The target is a MIP18 family-like domain-containing protein from Corynebacterium.

Target sequence: MTDPVDPYQNENSSFSAGGERPEQTEEQLSKAFDITEFMRDVIDPELGINVVDLGLVYDLWLEEEDGKELAMINMTLTSPACPLTDVIAEQVEDIVTGKKLADGVRINWVWMPPWGPHMISEEGREQLQALGFAV

Starting antibody Fv, with the heavy and light chains each numbered sequentially: VH: EVQLVQSGAEVKKPGASVKVSCKASGYIFTDDTIHWVRQAPGQGLEWIGYIFPTYGYTTYRRKFQGRVTMTADTSTSTVYMELSSLRSEDTAVYYCARGPYDSYSYSLDYWGQGTLVTVSS VL: DVQVTQSPSSLSASVGDRVTITCRSSQSLELDPFGNFLSWYLHKPGKAPQLLIYEASNRASGVPDRFSGSGSGTDFTLTISSLQPEDFATYYCQQTWDPPYTFGQGTKVEIK

A model of the two together, with the target as the first chain:
């Protein structure tokens, strides 16, 4: 948590609104990476670009519960007052379970660290520019 | 009316710690961030960090990482900033300021009166 | 880190003059539809700083209309359309794009 280029390490190492994160196996880490890549099909309807490039996916990991594999996702929004949780959650569930990436999904809506424009990836900024936004 | 009232001036020796309080009133304390900004003599404003009291979430400028701790007591609507291992260059007026969370800009719309911390042998 | 640099560092002007202070950012601070992540403050000796302008161009509550902000992206301007005696102060811009939320070095405005 002393890396100056990642202002969220201090908070992310000790903070989770959704509960404790279990140790992940190499297979789980690989699967979590793959699911995260599919999350690029989830579109923020306000900005029209995917939630991963906006920096809205803070963490994604796997847990086993009652014989089922669940994708656990810590997500945020560009504002905590934003009414889009249900819309985004529906897209996430459609992607994860509809493509059989896991047996289910649980989204933990987290507000810390507060989202800011610096969290947008370079690809996200390029896509916003292509849509005509000043970035 | 939003008010931020800070604790009084402090005189400290090098190597000591100081803890400055900032009591908020006139708004919903748990909805916004509290930032700390200092001004050393003859210098400009320097951002130190902020705390989000509801979550206890903090972000600090790297030069203060490891020496600064911000805490909140939601029952008293009070934020504290503790700066340890004080040096003479930490002599400054320390301000708390509110950053409304429902704004993406984090503008600092209300400020405390300032607390002079003097570090001298 | 995002840096903001003000110009000039100081100036002298007469009551009634139009004063212009600039702030340049090391990277763009604009994100539509959210606006520009830049604020302006006034700081008088012995008093707390006061917010003047937020989101580059919006006047804060209670701020006289002689104060205006303009600009976008990397270049921003604070204008005082008719300088008053109470406007003797140091003015700061601040970026709020990326922590640390850095301030400009300040512009001291002195009344002739």
């Amino acid at each position: 948590m002393t890396d100056p280029v990642d202002p969220y390490q201090n908070e992310n190492s000790s903070f989770s609104a959704g509960g404790e994160r279990p140790e992940q196996t190499e297979e789980q880490l690989s699967k979590a990476f793959d699911i995260t890549e599919f999350m690029r099909d989830v579109i923020d309807p306000e900005l029209g670009i995917n939630v991963v490039d906006l920096g809205l996916v803070y963490d994604l990991w796997l847990e086993e519960e009652d014989g089922k594999e669940l994708a656990m996702i810590n997500m945020t929004l560009t504002s905590p007052a934003c009414p889009l949780t249900d819309v985004i959650a529906e897209q996430v569930e459609d992607i994860v379970t509809g493509k059989k990436l896991a047996d289910g999904v649980r989204i933990n809506w987290v507000w810390m660290p507060p989202w800011g424009p610096h969290m947008i990836s370079e690809e996200g900024r390029e896509q916003l520019q292509a849509l005509g936004f000043a970035v | 009316e939003v008010q931020l009232v800070q604790s009084g001036a402090e005189v400290k020796k090098p190597g000591a710690s100081v803890k400055v309080s900032c009591k908020a009133s006139g708004y919903i304390f748990t909805d916004d961030t509290i930032h700390w900004v200092r001004q050393a003599p003859g210098q400009g404003l320097e951002w130190i960090g902020y705390i989000f009291p509801t979550y206890g979430y903090t972000t600090y400028r790297r030069k203060f990482q490891g020496r600064v701790t911000m805490t909140a007591d939601t029952s008293t609507s009070t934020v504290y900033m503790e700066l340890s291992s004080l040096r003479s260059e930490d002599t400054a007026v320390y301000y708390c300021a509110r950053g409304p969370y429902d704004s993406y800009s984090y503008s600092l719309d209300y400020w405390g009166q300032g607390t002079l911390v003097t570090v001298s042998s | 880190d995002v840096q903001v640099t003000q110009s000039p560092s100081s100036l002298s002007a007469s009551v009634g003059d139009r004063v212009t202070i600039t702030c340049r950012s090391s990277q763009s601070l604009e994100l539509d539809p959210f606006g520009n992540f830049l604020s302006w403050y006034l700081h008088k000796p012995g008093k707390a700083p006061q917010l003047l302008i937020y989101e580059a161009s919006n006047r804060a509550s209670g701020v006289p209309d002689r104060f205006s902000g303009s600009g976008s992206g990397t270049d921003f301007t604070l204008t005082i359309s008719s300088l008053q005696p109470e406007d003797f102060a140091t003015y700061y811009c601040q970026q709020t794009w990326d922590p640390p939320y850095t301030f400009g070095q300040g512009t001291k405005v002195e009344i002739k």

All structures and binding effects here come from computation, not measurement.

## Round 1: light 32 and 33

Is changing light Asp32 to Ala together with light Pro33 to Gly harmful or helpful?

Result: Helpful, by prediction, and both changes are kept. Asp32 touches target Phe133 and hydrogen-bonds to the Ala134 backbone, whereas Ala32 rests against the target's helical Leu128 and Gln129. Gly33 gives up proline's contact with target Leu47.

The pose shifts too: light Leu31 gains target Arg125 and Leu128, light Phe34 gains target Trp115, and light Glu30 leaves target Ala134. Smaller residues may let this CDR-L1 loop settle differently, but neither change can be credited alone.

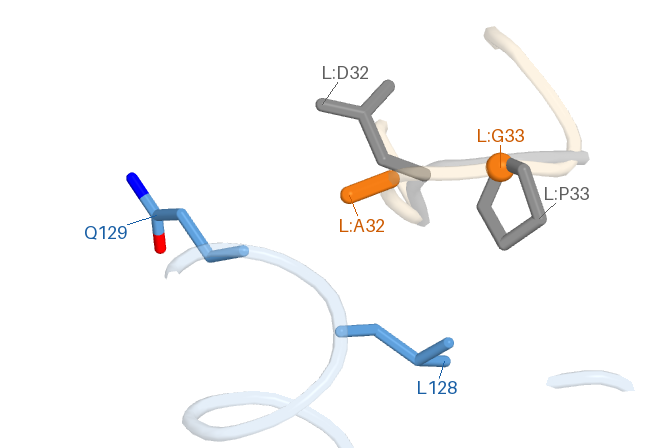
Light Asp32 to Ala and Pro33 to Gly, old side chains (gray) overlaid on the new pose and side chains (orange), beside target Leu128 and Gln129 (blue). Throughout, dashed lines are the polar contacts of just the one model drawn; the description keeps to bonds found in a majority of the models.

## Round 2: light 98

Does the antibody bind better with light Asp98 changed to Ser?

Result: Yes, predicted binding is better, and Ser98 joins the incumbent, the best design so far. Both residues lie against target His118. A small, neutral side chain may suit that spot, though the contacts do not show why.

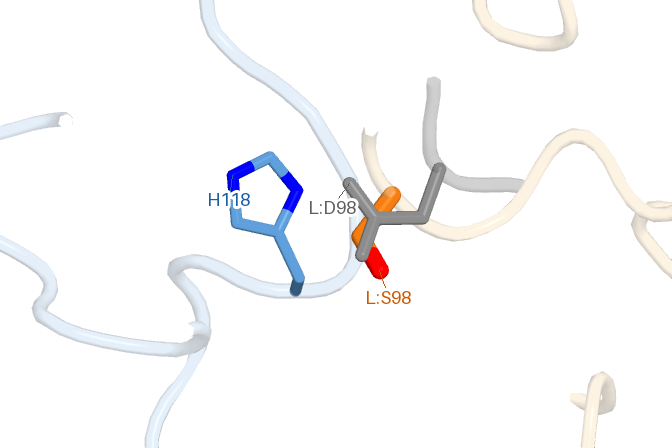
Light Asp98 to Ser beside target His118.

## Round 3: light 33

How does light Gly33 to Leu change affinity?

Result: It is predicted to lower it sharply. In the incumbent, Gly33 now makes a backbone-to-backbone hydrogen bond with target Ala134. With leucine, no reliable binding arrangement emerges, perhaps because this close approach leaves little room for a side chain.

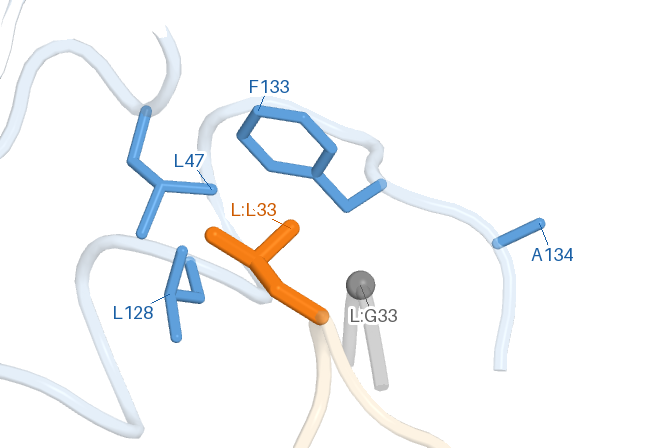
Light Gly33 to Leu, overlaid on the earlier pose, with target Leu47, Leu128, Phe133 and Ala134.

## Round 4: light 35

Is the light Gly35 to Ala variant a stronger binder than the incumbent?

Result: No, it is modelled as much weaker. Glycine only grazes target Val135, and alanine makes no consistent contact. So small a loss hardly explains the drop; the loop may need a backbone shape that favors glycine.

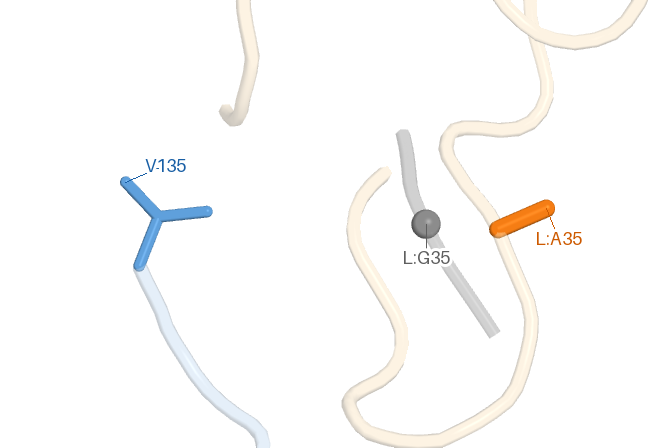
Light Gly35 to Ala near target Val135.

## Round 5: light 31

Is binding increased, decreased or unchanged by light Leu31 to Asn?

Result: Greatly decreased, by prediction. Leucine nestles among target Pro117, Ile120, Arg125 and Leu128, while the asparagine variant cannot be placed with confidence. A polar amide probably suits this largely nonpolar patch poorly.

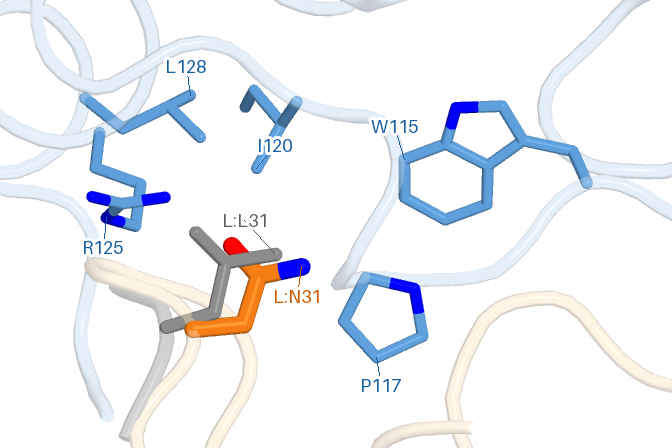
Light Leu31 to Asn, overlaid on the earlier pose, with target Pro117, Ile120, Arg125 and Leu128.

## Round 6: light 37

Is light Phe37 to Leu harmful or helpful?

Result: Very harmful, the prediction suggests. Phenylalanine sits against target Pro117, and with leucine the pose becomes uncertain. Aromatic faces pair well with proline rings, so hydrophobicity alone may not suffice.

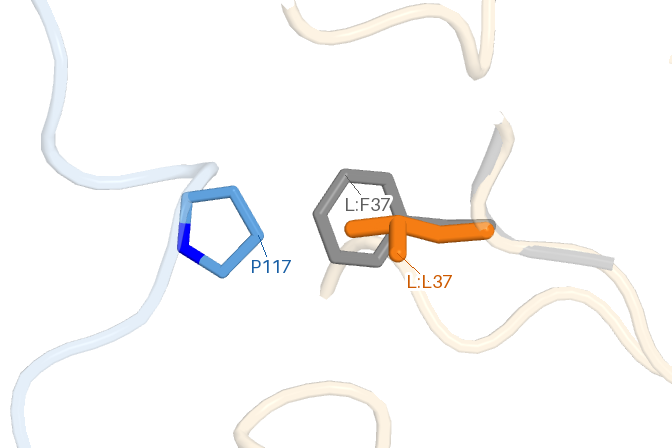
Light Phe37 to Leu beside target Pro117.

## Round 7: light 30

Does the antibody bind better with light Glu30 changed to Ser?

Result: Yes, it is expected to, and Ser30 is kept. Glutamate leans on target Val135, which serine merely brushes. Less contact does not explain the gain, but removing a negative charge near this acidic target might.

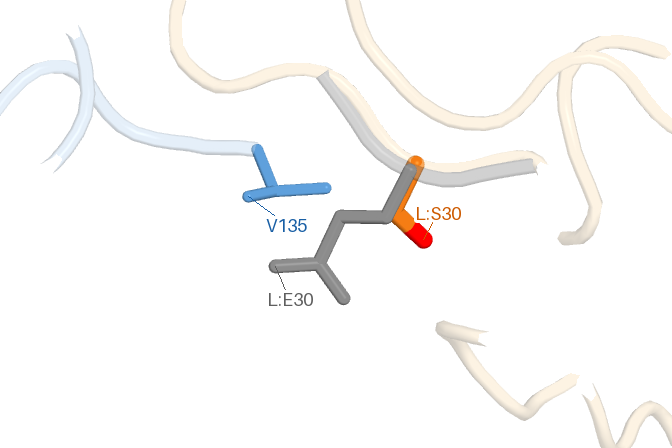
Light Glu30 to Ser near target Val135.

## Round 8: heavy 54

How does heavy Thr54 to Asp change affinity?

Result: Computed affinity stays about the same, so the incumbent stands. Neither residue holds a target contact. Elsewhere, heavy Ser103 gains a hydrogen bond to the target Thr78 backbone, while heavy Tyr104 loses touch with target Trp115.

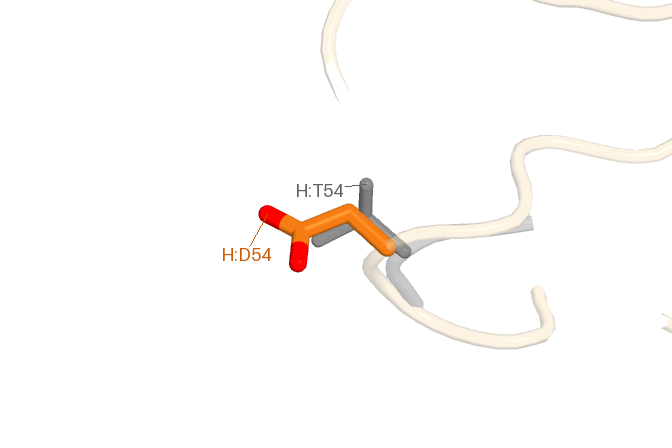
Heavy Thr54 to Asp, with no target residue close enough to draw.

## Round 9: light 35

With light Ser30 now in place, is the light Gly35 to Ala variant stronger than the incumbent?

Result: No, it is again predicted to be much weaker. The faint contact with target Val135 disappears and the pose moves. Light Leu31 loses target Arg125, light Phe34 loses target Leu128, and light Gly33 loses its hydrogen bond to target Ala134. This fits a role for Gly35 in shaping the loop.

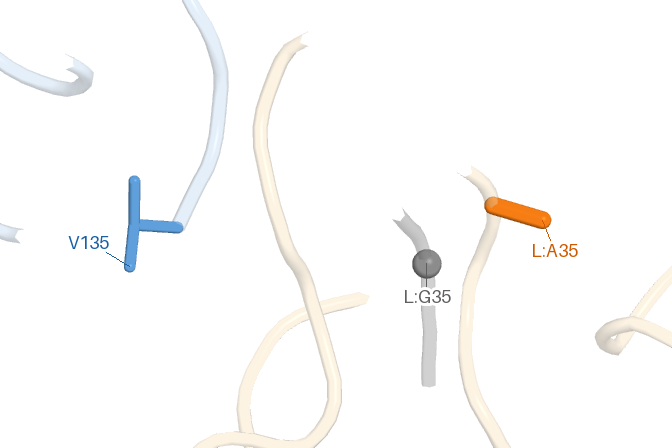
Light Gly35 to Ala beside target Val135.

## Round 10: light 31

Does light Leu31 to Phe leave binding increased, decreased or unchanged?

Result: Predicted binding is sharply decreased. Leucine's fit against target Pro117, Ile120, Arg125 and Leu128 gives way to an unresolved pose. Taken with the asparagine result, this suggests that size and shape matter alongside nonpolar character.

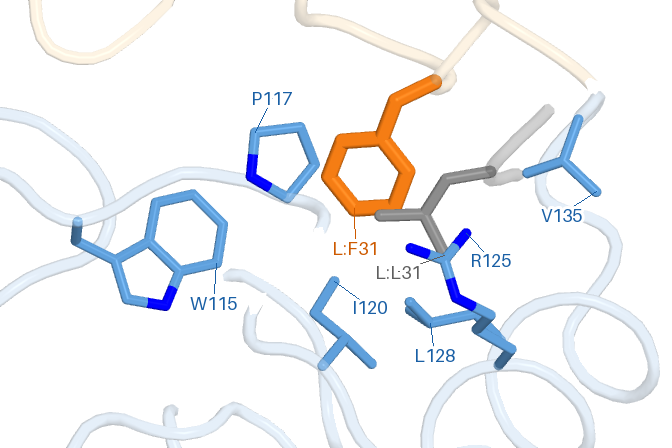
Light Leu31 to Phe among target Trp115, Pro117, Ile120, Arg125, Leu128 and Val135.

## Round 11: heavy 33

Is heavy Thr33 to Ser harmful or helpful?

Result: Helpful, as modelled, and heavy Ser33 is carried forward. The change removes a methyl group in CDR-H1. Neither residue steadily touches the target, so the contacts leave this gain unexplained.

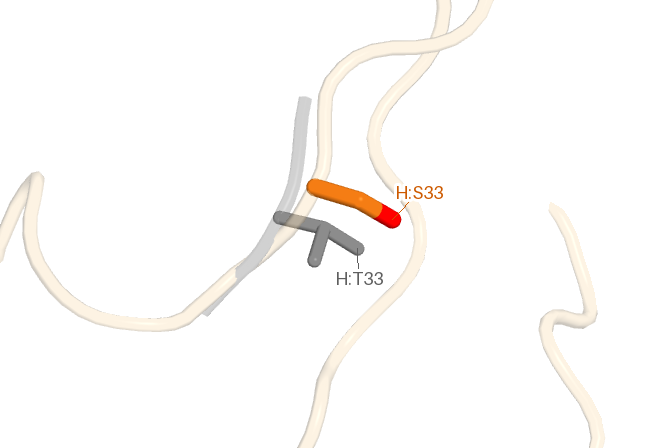
Heavy Thr33 to Ser, with no target residue near enough to show.

## Round 12: heavy 58

Does the antibody bind better with heavy Thr58 changed to Trp?

Result: No, predicted binding is about the same, and threonine stays. Threonine skims target Asn12, while tryptophan lies along Asn12, Ser13 and Ser14, its backbone hydrogen-bonding to Ser14. The cost of stripping water from this polar stretch may offset the added contact.

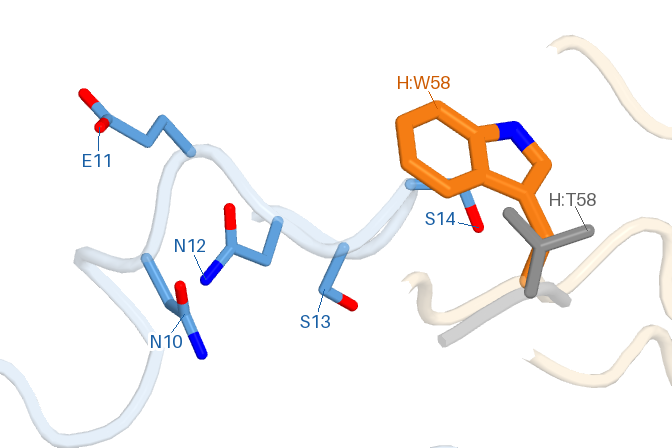
Heavy Thr58 to Trp alongside target Asn10 through Ser14.

## Round 13: light 33 and 37

How do light Gly33 to Phe and light Phe37 to Val together change affinity?

Result: They are expected to lower it greatly. The incumbent uses these positions to hydrogen-bond with target Ala134 and cover target Pro117, but the variant finds no dependable pose. Either change could be responsible, since both positions fare badly with leucine.

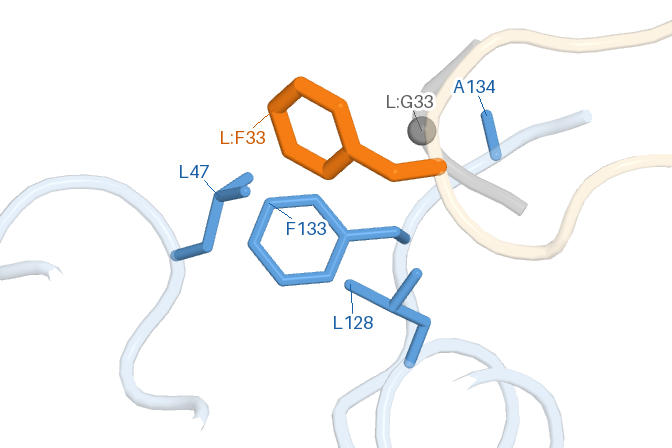
Light Gly33 to Phe, overlaid on the earlier pose, with target Leu47, Leu128, Phe133 and Ala134.

## Round 14: heavy 55

Is the heavy Tyr55 to Pro variant a stronger binder than the incumbent?

Result: No, it is modelled as roughly equivalent and is not kept. Tyrosine meets target Trp111 and Met112, whereas proline meets Phe15 and Met112. One nonpolar contact apparently stands in for another.

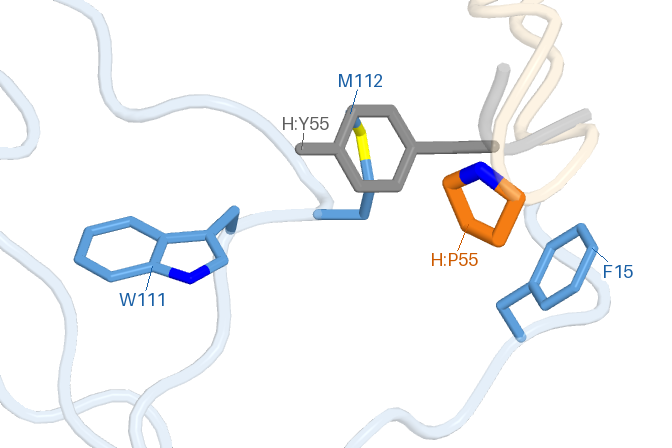
Heavy Tyr55 to Pro with target Phe15, Trp111 and Met112.

## Round 15: heavy 57

Is binding increased, decreased or unchanged by heavy Tyr57 to Met?

Result: Decreased, by prediction. Tyrosine spans target Phe15, Met112, Pro113 and Pro114, while methionine retains only Met112 and Pro113. A flexible chain seems to cover this nonpolar surface less well than a broad ring.

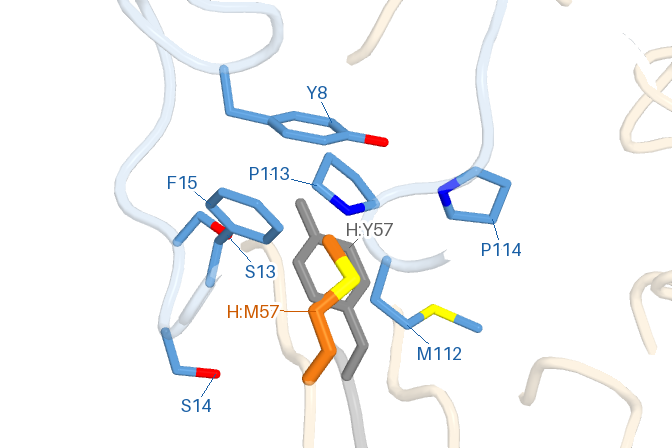
Heavy Tyr57 to Met with target Phe15, Met112, Pro113 and Pro114.

## Round 16: light 32 and 33

Is pairing light Ala32 to Ser with light Gly33 to Leu harmful or helpful?

Result: Very harmful, as computed. Alanine presses against target Leu128, Gln129 and Phe133, but serine only brushes Leu128, Gln129 and Gly132. Light Leu33 trades the backbone hydrogen bond to target Ala134 for glancing contact with Leu47 and Leu128. Leucine alone is damaging in round 3, so serine's share is unknown.

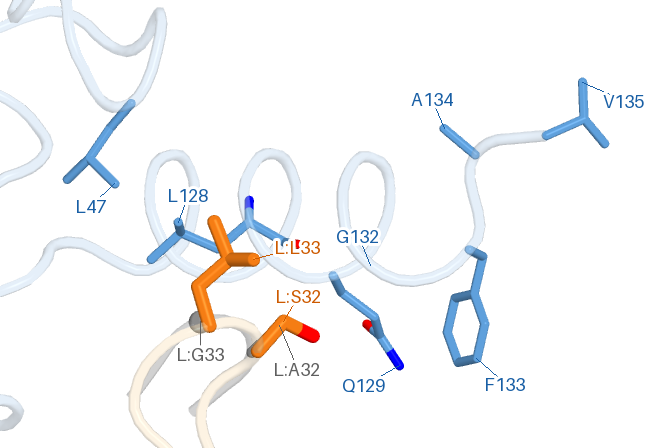
Light Ala32 to Ser and Gly33 to Leu with target Leu47, Leu128, Gln129 and Gly132 through Val135.

## Round 17: heavy 57

Does the antibody bind better with heavy Tyr57 changed to Asp?

Result: No, predicted binding is far worse. Aspartate touches target Ser14 and Phe15 but abandons tyrosine's contacts with Met112, Pro113 and Pro114. A new contact between light Pro99 and target His118 does not compensate. A short, charged side chain probably suits the nonpolar surface even less than methionine does.

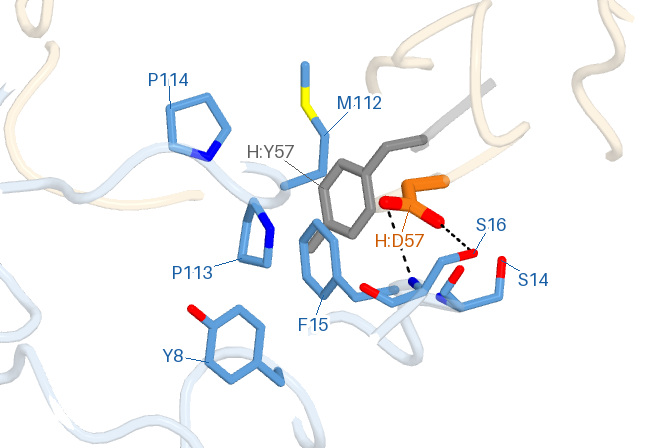
Heavy Tyr57 to Asp with target Ser14, Phe15 and Met112 through Pro114.

## What the target wants

The best design of the series is the incumbent from round 11, predicted to bind far better than the start. It carries light Glu30 to Ser, Asp32 to Ala, Pro33 to Gly and Asp98 to Ser, plus heavy Thr33 to Ser.

Final sequence: VH: EVQLVQSGAEVKKPGASVKVSCKASGYIFTDDSIHWVRQAPGQGLEWIGYIFPTYGYTTYRRKFQGRVTMTADTSTSTVYMELSSLRSEDTAVYYCARGPYDSYSYSLDYWGQGTLVTVSS VL: DVQVTQSPSSLSASVGDRVTITCRSSQSLSLAGFGNFLSWYLHKPGKAPQLLIYEASNRASGVPDRFSGSGSGTDFTLTISSLQPEDFATYYCQQTWSPPYTFGQGTKVEIK

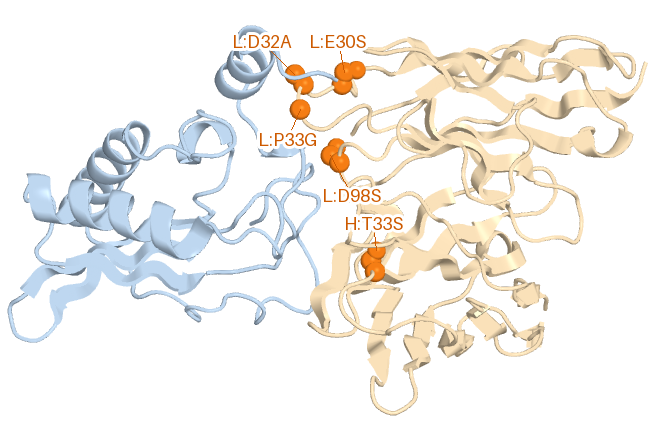
The final complex, with the target pale blue, the antibody pale orange and side chains that differ from the start as orange spheres.

On the light chain, the predictions favor a medium-sized aliphatic residue, Leu31, against target Pro117, Ile120, Arg125 and Leu128, and an aromatic Phe37 on target Pro117. They prefer small residues nearby: Ala32, Gly33 for the backbone bond to target Ala134, and Gly35, probably for loop shape. Serine outranks the acidic residues at light 30 and 98.

On the heavy chain, they favor aromatic Tyr57 across target Phe15 and Met112 through Pro114, and serine at heavy 33 for reasons unclear. Heavy 54, 55 and 58 tolerate the changes tried without benefiting.

Other aromatics complete the confidently modelled interface, though none is varied here: heavy Phe52 on target Met112 and Pro114, heavy Tyr101 on target Pro80, light Phe34 on target Leu47, Thr78, Trp115 and Leu128, and light Trp97 on target Pro117, His118 and Arg125.

The predictions argue against enlarging light Gly33 or Gly35, making light Leu31 polar or bulkier, and removing the ring of light Phe37 or heavy Tyr57.